Biochemist: Our starting design is a 63-residue minibinder against an L,D-TPase catalytic domain-containing protein from Pseudonocardia.

Target sequence: MAEIDSRTARRTRRRRALAVTAAGLFLGLGAAGTALAVPDTTTVPGTPCSEAAQACVDLASDQAWIIENGAVTYGPVDISHGGQGTETPTGDFAVYDKDADHYSAEFDGAPMPWSVFFAPGGIAFHEGDRNSTSAGCVKLRSHDATVFFGKLDQNARVEVR

Starting binder: QRSEKYKGMTFSEVFIAFIEENPDIPDKDFDAFAAAFDAFMKKNLSEEEYEKFRKKFYRYLKK

How does the binder sit?

Structural biologist: Every structure and outcome here comes from computation, not measurement. In binder helix 1, Phe15, Ile16 and Ile19 cover target Trp114 and a helical stretch from His143 to Lys151, while binder Ser12 hydrogen-bonds to the backbone of target Gly150. The following binder loop places Asp27 and Lys28 beside target Ser142.

Phe30 and Phe33 in binder helix 2 and Phe57 in helix 3 also gather around target Trp114. Helix 3 adds Lys56 and Tyr60, which both reach target Asp153. We compare each mutant with the parent, meaning the best design so far.

Biochemist: What happens with F30W/K56D?

Structural biologist: Predicted affinity decreases sharply. In the parent, Phe30 rests against target Ala100, Asp101 and Trp114, and Lys56 forms a salt bridge with target Asp153. Tryptophan may crowd that site, and aspartate would face a like charge. The mutant cannot be placed reliably on the target, so both explanations are inferences.

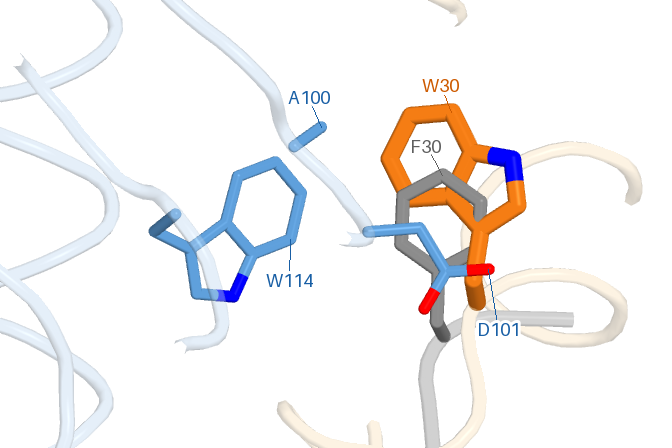
F30W beside target Ala100, Asp101 and Trp114, with the old side chain gray, the new one orange and target residues blue. The close-ups each come from a single predicted structure, whose polar contacts are dashed; the text counts only contacts that most of the models share.

Biochemist: And F15Q/D27Q?

Structural biologist: This pair is expected to reduce affinity greatly. The parent's Phe15 lies across target Trp114, Thr146, Phe149 and Gly150, while its Asp27 hydrogen-bonds with target Trp114 and His143. No dependable arrangement emerges for the mutant, but glutamine probably replaces a buried ring poorly and may be too long for the loop site.

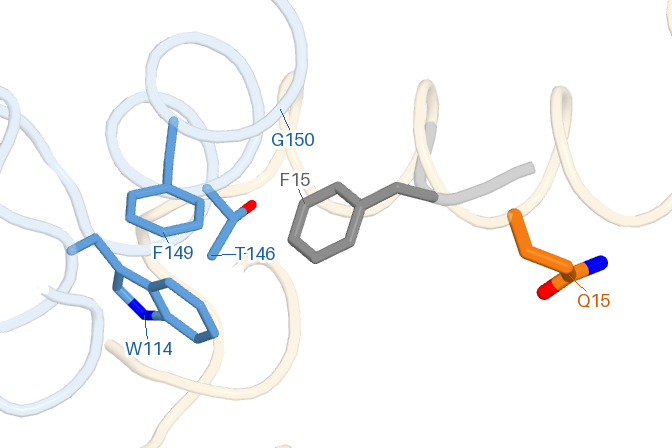
F15Q overlaid on the parent's pose, with target Trp114, Thr146, Phe149 and Gly150.

Biochemist: How does K28R/K63D compare?

Structural biologist: Predicted binding is essentially unchanged, so the parent stays. Arg28 keeps the lysine's salt bridge to target Glu127 but leaves target Ser142, which gains a hydrogen bond from binder Asp27. At the binder's tail, Lys63 has no regular partner, whereas Asp63 approaches the like charge of target Asp101. These small differences may cancel.

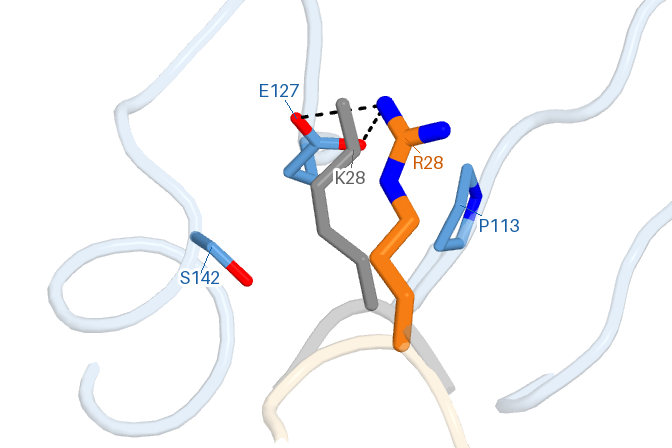
K28R with target Pro113, Glu127 and Ser142.

Biochemist: What about the aromatic swaps F30Y/Y60W?

Structural biologist: They are predicted to diminish binding. The parent's Tyr60 nestles against target Lys98 and Phe149, pairs backbone to backbone with Ala100 and hydrogen-bonds to Asp153. Tryptophan changes the ring's shape and lacks the hydroxyl, while Tyr30 adds bulk near target Trp114. Either could disturb the fit, though the mutant's placement is uncertain.

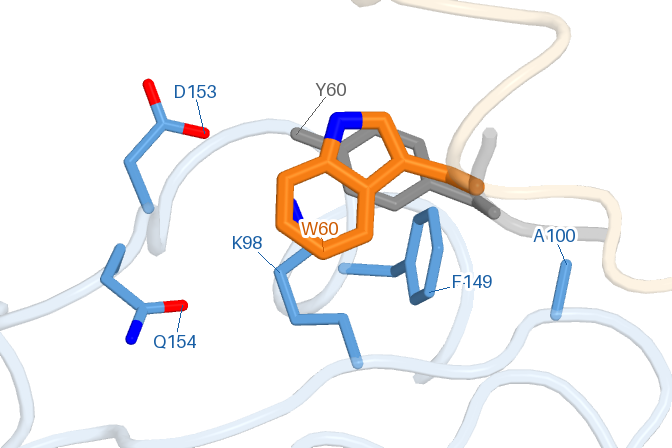
Y60W among target Lys98, Ala100, Phe149 and Asp153.

Biochemist: What does S12Y/K62N do?

Structural biologist: Predicted binding is greatly reduced. Binder Ser12 sits close enough to bond with the backbone of target Gly150, where a tyrosine ring may not fit. Binder Lys62 only grazes target Asp99 and Asp101, but without a trustworthy mutant complex I cannot dismiss its part.

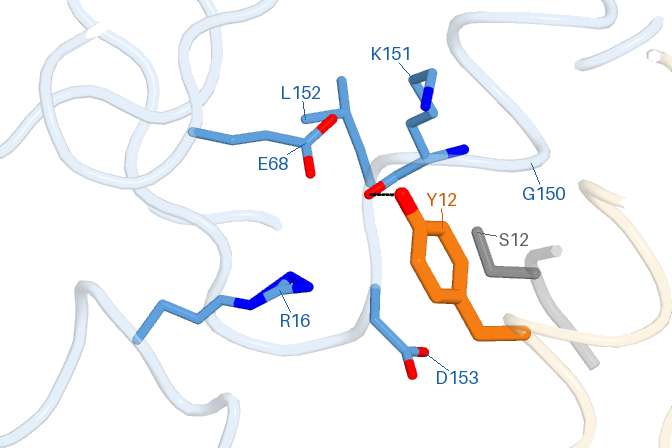
S12Y near target Glu68, Gly150, Lys151 and Asp153.

Biochemist: And I19R/K28I?

Structural biologist: Predicted affinity decreases. In the parent, Ile19 covers target His143, Thr146 and Val147, and Lys28 pairs with target Glu127. The new contacts are unclear, but the swaps would put charge on a largely nonpolar patch and remove it from a salt bridge.

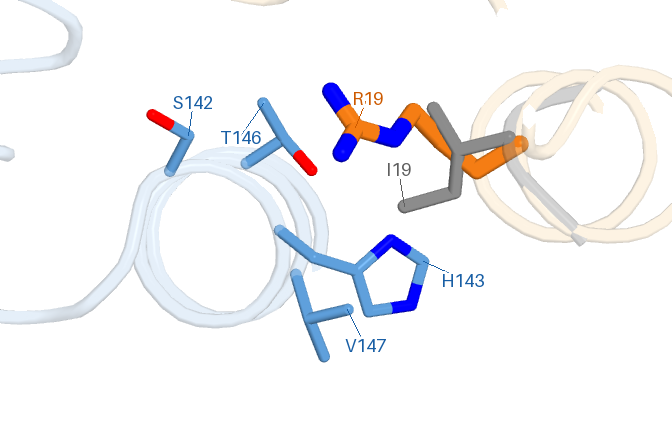
I19R overlaid on the parent's pose, with target Ser142, His143, Thr146 and Val147.

Biochemist: How does D27K/F33L fare?

Structural biologist: It is predicted to diminish binding severely. Binder Asp27 tucks against target Ser142 and Thr146, near the start of a helix, where negative charge is often welcome. Lysine may suit that spot badly, and Leu33 gives up a ring that meets target Trp114. The mutant has no clear docking position to confirm either idea.

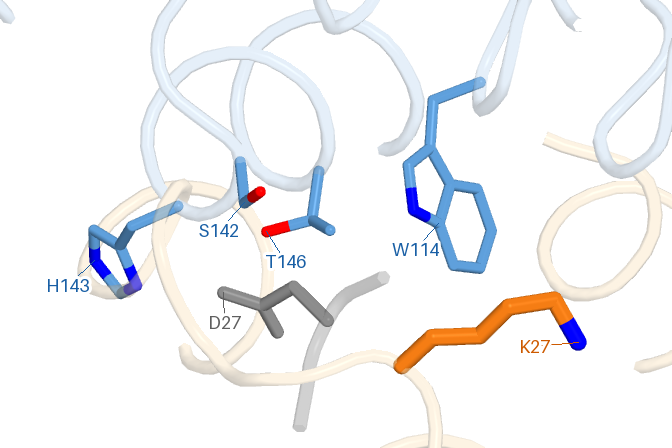
D27K superimposed on the parent's pose, with target Trp114, Ser142, His143 and Thr146.

Biochemist: What about two serines, I19S/K63S?

Structural biologist: Expected affinity falls. The mutant's geometry is unresolved, but serine is probably too small and polar to cover target Thr146 and Val147 as Ile19 does. The parent's Lys63 has no lasting contact to lose.

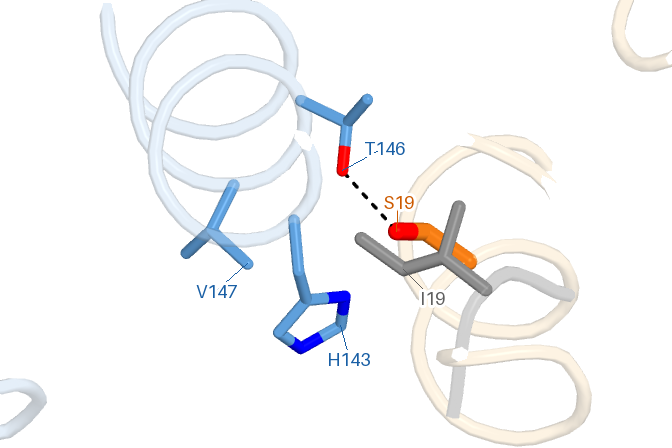
I19S facing target His143, Thr146 and Val147.

Biochemist: And S12D/K62Y?

Structural biologist: Predicted binding is reduced. Unlike Ser12, aspartate cannot donate a side-chain hydrogen bond to the backbone of target Gly150. Tyr62 also removes a positive charge near target Asp99 and Asp101. Both are plausible costs, although the model cannot settle where this mutant sits.

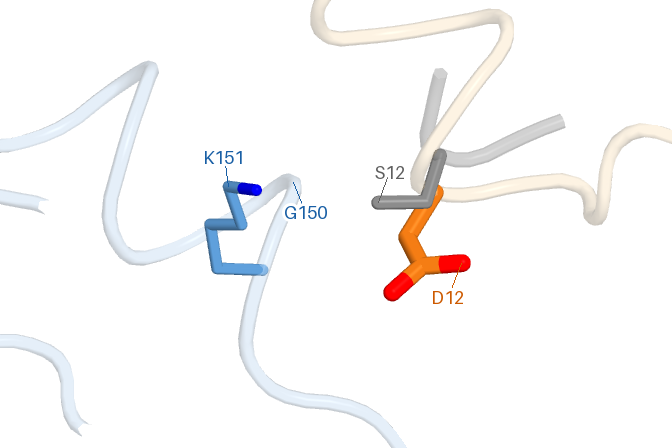
S12D beside target Gly150 and Lys151.

Biochemist: What comes of D27E/Y60E?

Structural biologist: A large drop in predicted affinity. Glu60 would trade the ring lying against target Phe149 for a negative charge near target Asp153. Glu27 keeps the aspartate's charge but may overreach its site by target His143. I am reasoning from the parent, since the mutant's contacts are unreliable.

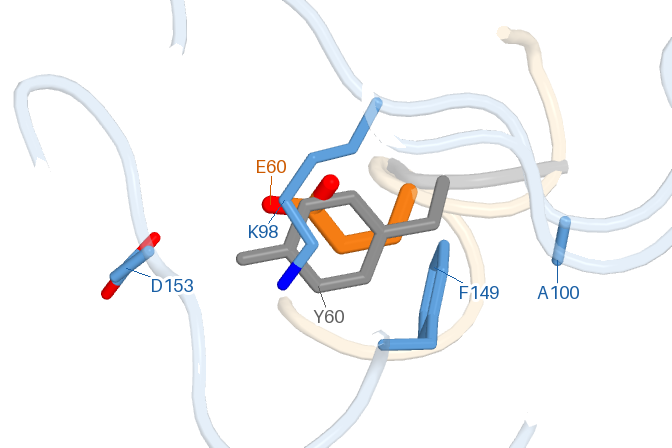
Y60E overlaid on the parent's pose, with target Lys98, Ala100, Phe149 and Asp153.

Biochemist: How about F30K/K62S?

Structural biologist: These swaps are expected to reduce affinity. Lys30 could in principle pair with target Asp101, but no convincing complex forms. It may replace Phe30 poorly against target Ala100 and Trp114, while Ser62 removes charge near the target's aspartates.

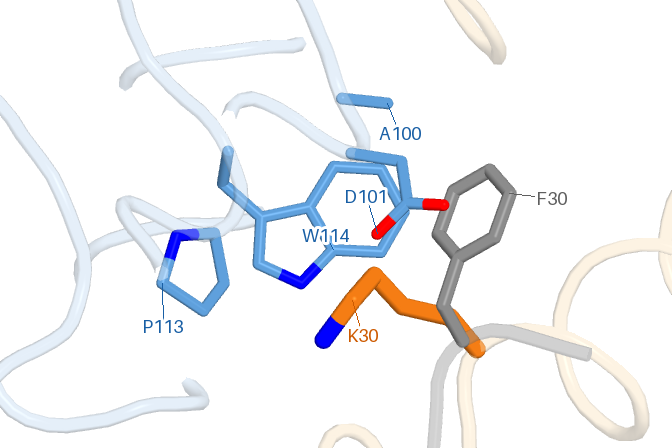
F30K with target Ala100, Asp101, Pro113 and Trp114.

Biochemist: And K28Q/K62P?

Structural biologist: Modelled affinity goes down. Neutral Gln28 cannot keep the salt bridge to target Glu127, and Pro62 would constrain the binder's tail beside target Asp99 and Asp101. With the mutant's position in doubt, the cause remains open.

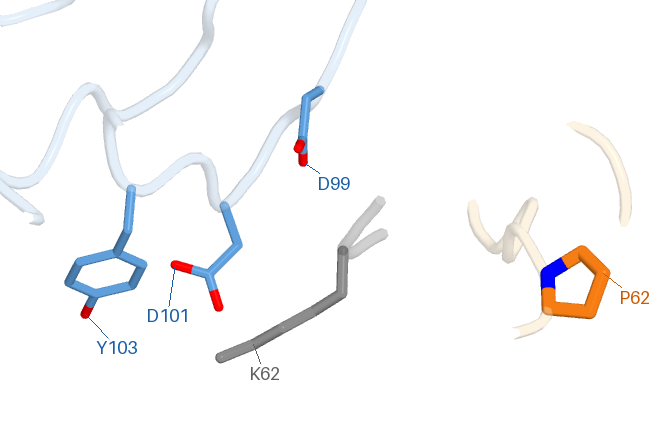
K62P superimposed on the parent's pose, with target Asp99, Asp101 and Tyr103.

Biochemist: What does I19R/D27N give?

Structural biologist: Predicted binding is reduced here too. Arg19 again replaces a nonpolar contact with target Val147, and Asn27 keeps the aspartate's size near target His143 but drops its charge. No reliable complex emerges, and because Arg19 has a different companion swap this time, neither effect is isolated.

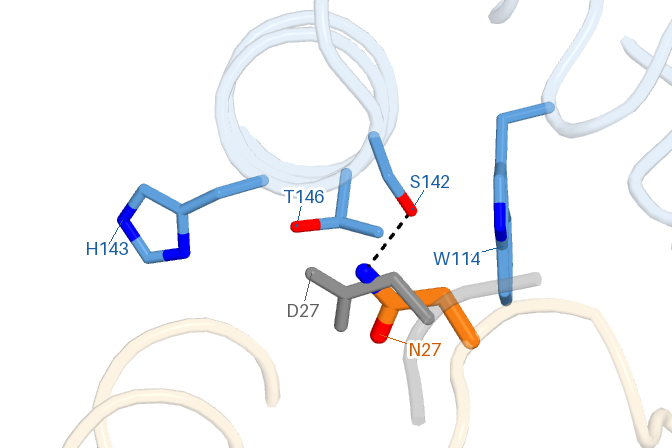
D27N with target Trp114, Ser142, His143 and Thr146.

Biochemist: What about F30V/K63R?

Structural biologist: Predicted affinity increases greatly, and this mutant becomes the parent. Val30 meets the same target residues as phenylalanine, namely Ala100, Asp101 and Trp114. Arg63 now leans on target Asp101, whereas the lysine has no consistent partner. Meanwhile, binder Phe15 loses touch with target Thr146, and binder Asp31 comes near the like charge of Asp101.

A compact nonpolar group may fit position 30 best, which would agree with the tryptophan, tyrosine and lysine mutants. Arginine also suits an acidic neighbor, so neither swap gets sole credit.

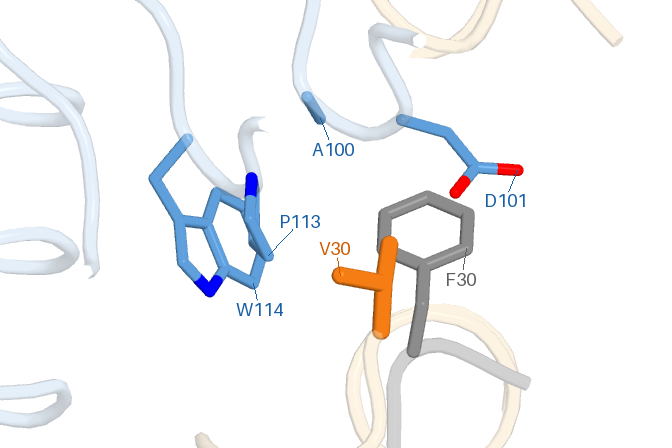
F30V with target Ala100, Asp101, Pro113 and Trp114.

Biochemist: On that parent, what does S12R/D27T do?

Structural biologist: It is predicted to diminish binding and is not kept. Thr27 preserves the aspartate's contacts and adds a hydrogen bond to target Ser142. Arg12 exchanges the serine's bond to target Gly150 for one to the Lys151 backbone and a salt bridge with Glu68, but lies near Lys151's positive charge. Binder Lys56 and Tyr60 both lose their bonds to target Asp153, which may outweigh the gains.

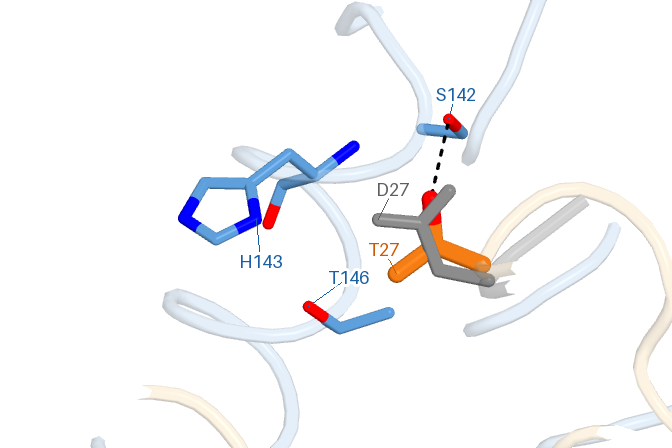
D27T beside target Ser142, His143 and Thr146.

Biochemist: And F57W/Y60R?

Structural biologist: Expected affinity drops steeply. In this parent, Phe57 only brushes target Trp114 and Phe149, and tryptophan may need more room. Arg60 would replace the tyrosine ring with a positive charge beside target Lys98. The mutant's placement is too uncertain to say more.

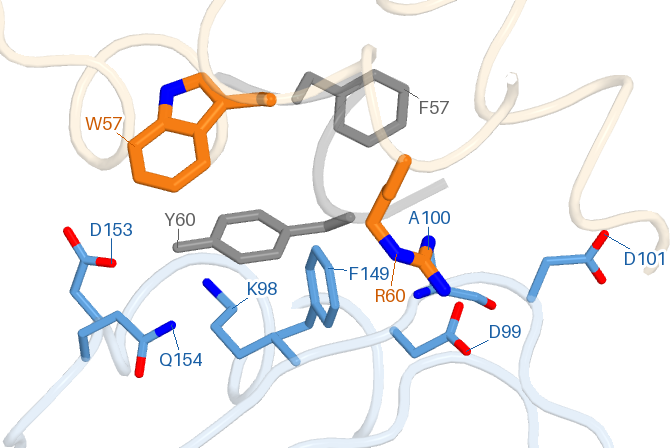
F57W/Y60R overlaid on the parent's pose, with target Lys98, Ala100, Phe149 and Asp153.

Biochemist: How does F15A/Y60R compare?

Structural biologist: Predicted binding is far weaker than the parent's. Both swaps remove rings that meet target Phe149, and alanine is probably too short to cover target Trp114. That loss of nonpolar packing could explain why no well-defined complex appears.

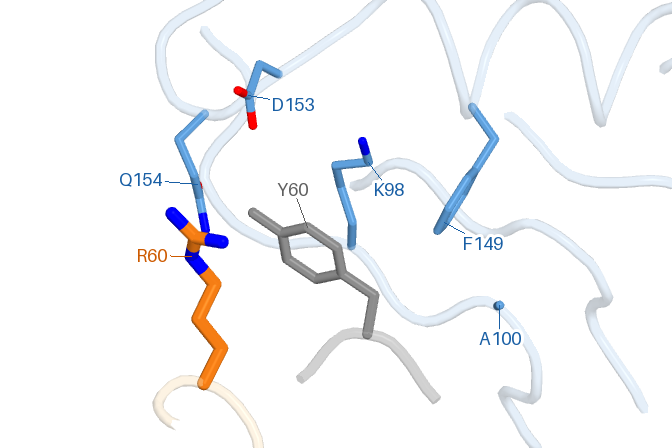
Y60R superimposed on the parent's pose, with target Lys98, Ala100, Phe149 and Asp153.

Biochemist: What about the loop swaps D24E/K28L?

Structural biologist: They are expected to enhance affinity, making this the new parent. Binder position 24 has no persistent target contact before or after, and Leu28 gives up the lysine's contact with target Ser142.

The gain may come from a shift in the loop. Binder Pro26 now rests on target His143 and Thr146, and binder Phe15 regains Thr146. In exchange, binder Asp27 loses its hydrogen bonds to target Trp114 and His143 and its packing against Ser142.

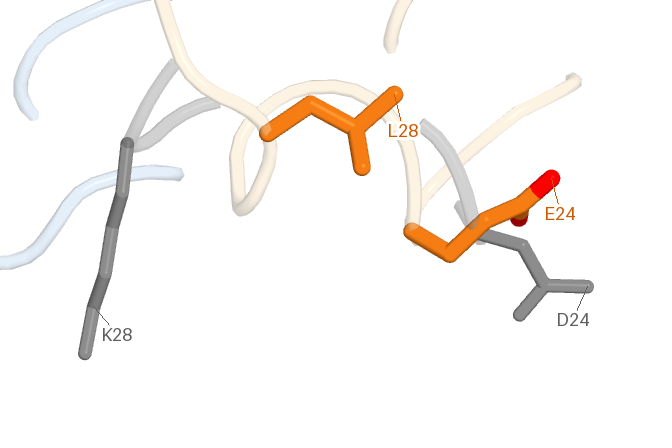
D24E/K28L with the old binder overlaid on the new pose and no target residue near enough to draw.

Biochemist: And D29S/F53H?

Structural biologist: Predicted binding is improved, and both swaps are kept. Neither position 29 in the binder's loop nor 53 in helix 3 touches the target consistently, before or after, so the contacts do not explain the gain.

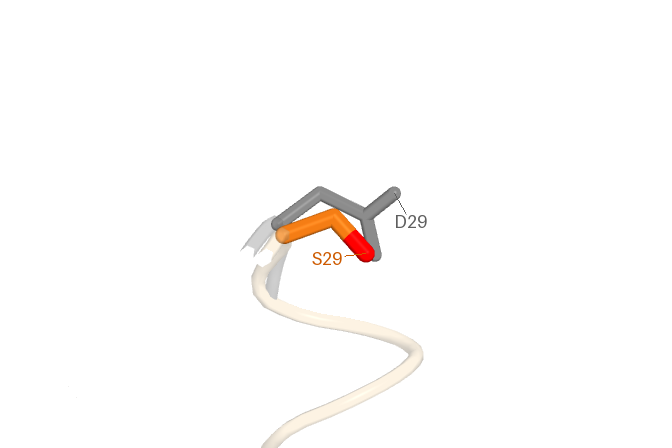
D29S, with no target residue close enough to show.

Biochemist: Which design is best overall?

Structural biologist: That last mutant, D24E/K28L/D29S/F30V/F53H/K63R, which has a confidently modelled interface and much better predicted binding than the start.

Final binder: QRSEKYKGMTFSEVFIAFIEENPEIPDLSVDAFAAAFDAFMKKNLSEEEYEKHRKKFYRYLKR

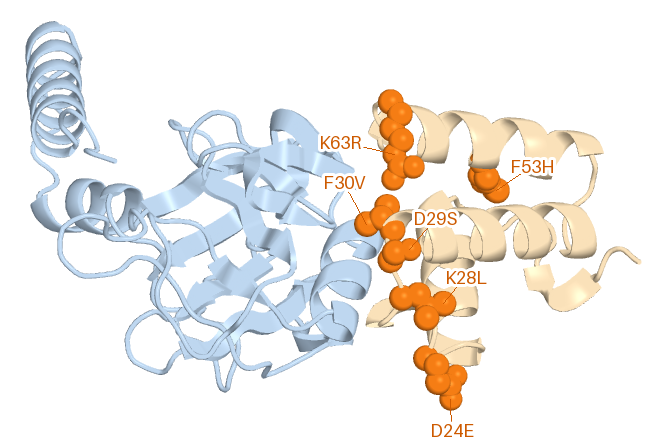
The final complex, with the target pale blue, the binder pale orange and side chains that differ from the start as orange spheres.

Biochemist: So what does this target want from a binder?

Structural biologist: The predictions favor nonpolar cover over target Trp114 and the neighboring helix. On the binder, that means rings at Phe15, Phe33 and Phe57, aliphatic groups at Ile16, Ile19 and Pro26, and a compact Val30. Binder Tyr60 offers both a ring for target Phe149 and a hydroxyl for Asp153.

Around that core, they favor a small hydrogen-bond donor at binder position 12 and positive charges facing the target's aspartates. In the final model, binder Lys56, Lys62 and Arg63 form salt bridges with target Asp153, Asp97 and Asp101, respectively. The original contacts of binder Asp27 and Lys28 appear replaceable when the loop packs another way.

Because the swaps come in pairs, rules for single positions are tentative. Still, the predictions argue against bulk or charge at binder positions 12 and 30, polar residues at 19, removing the ring at 15, and replacing Tyr60.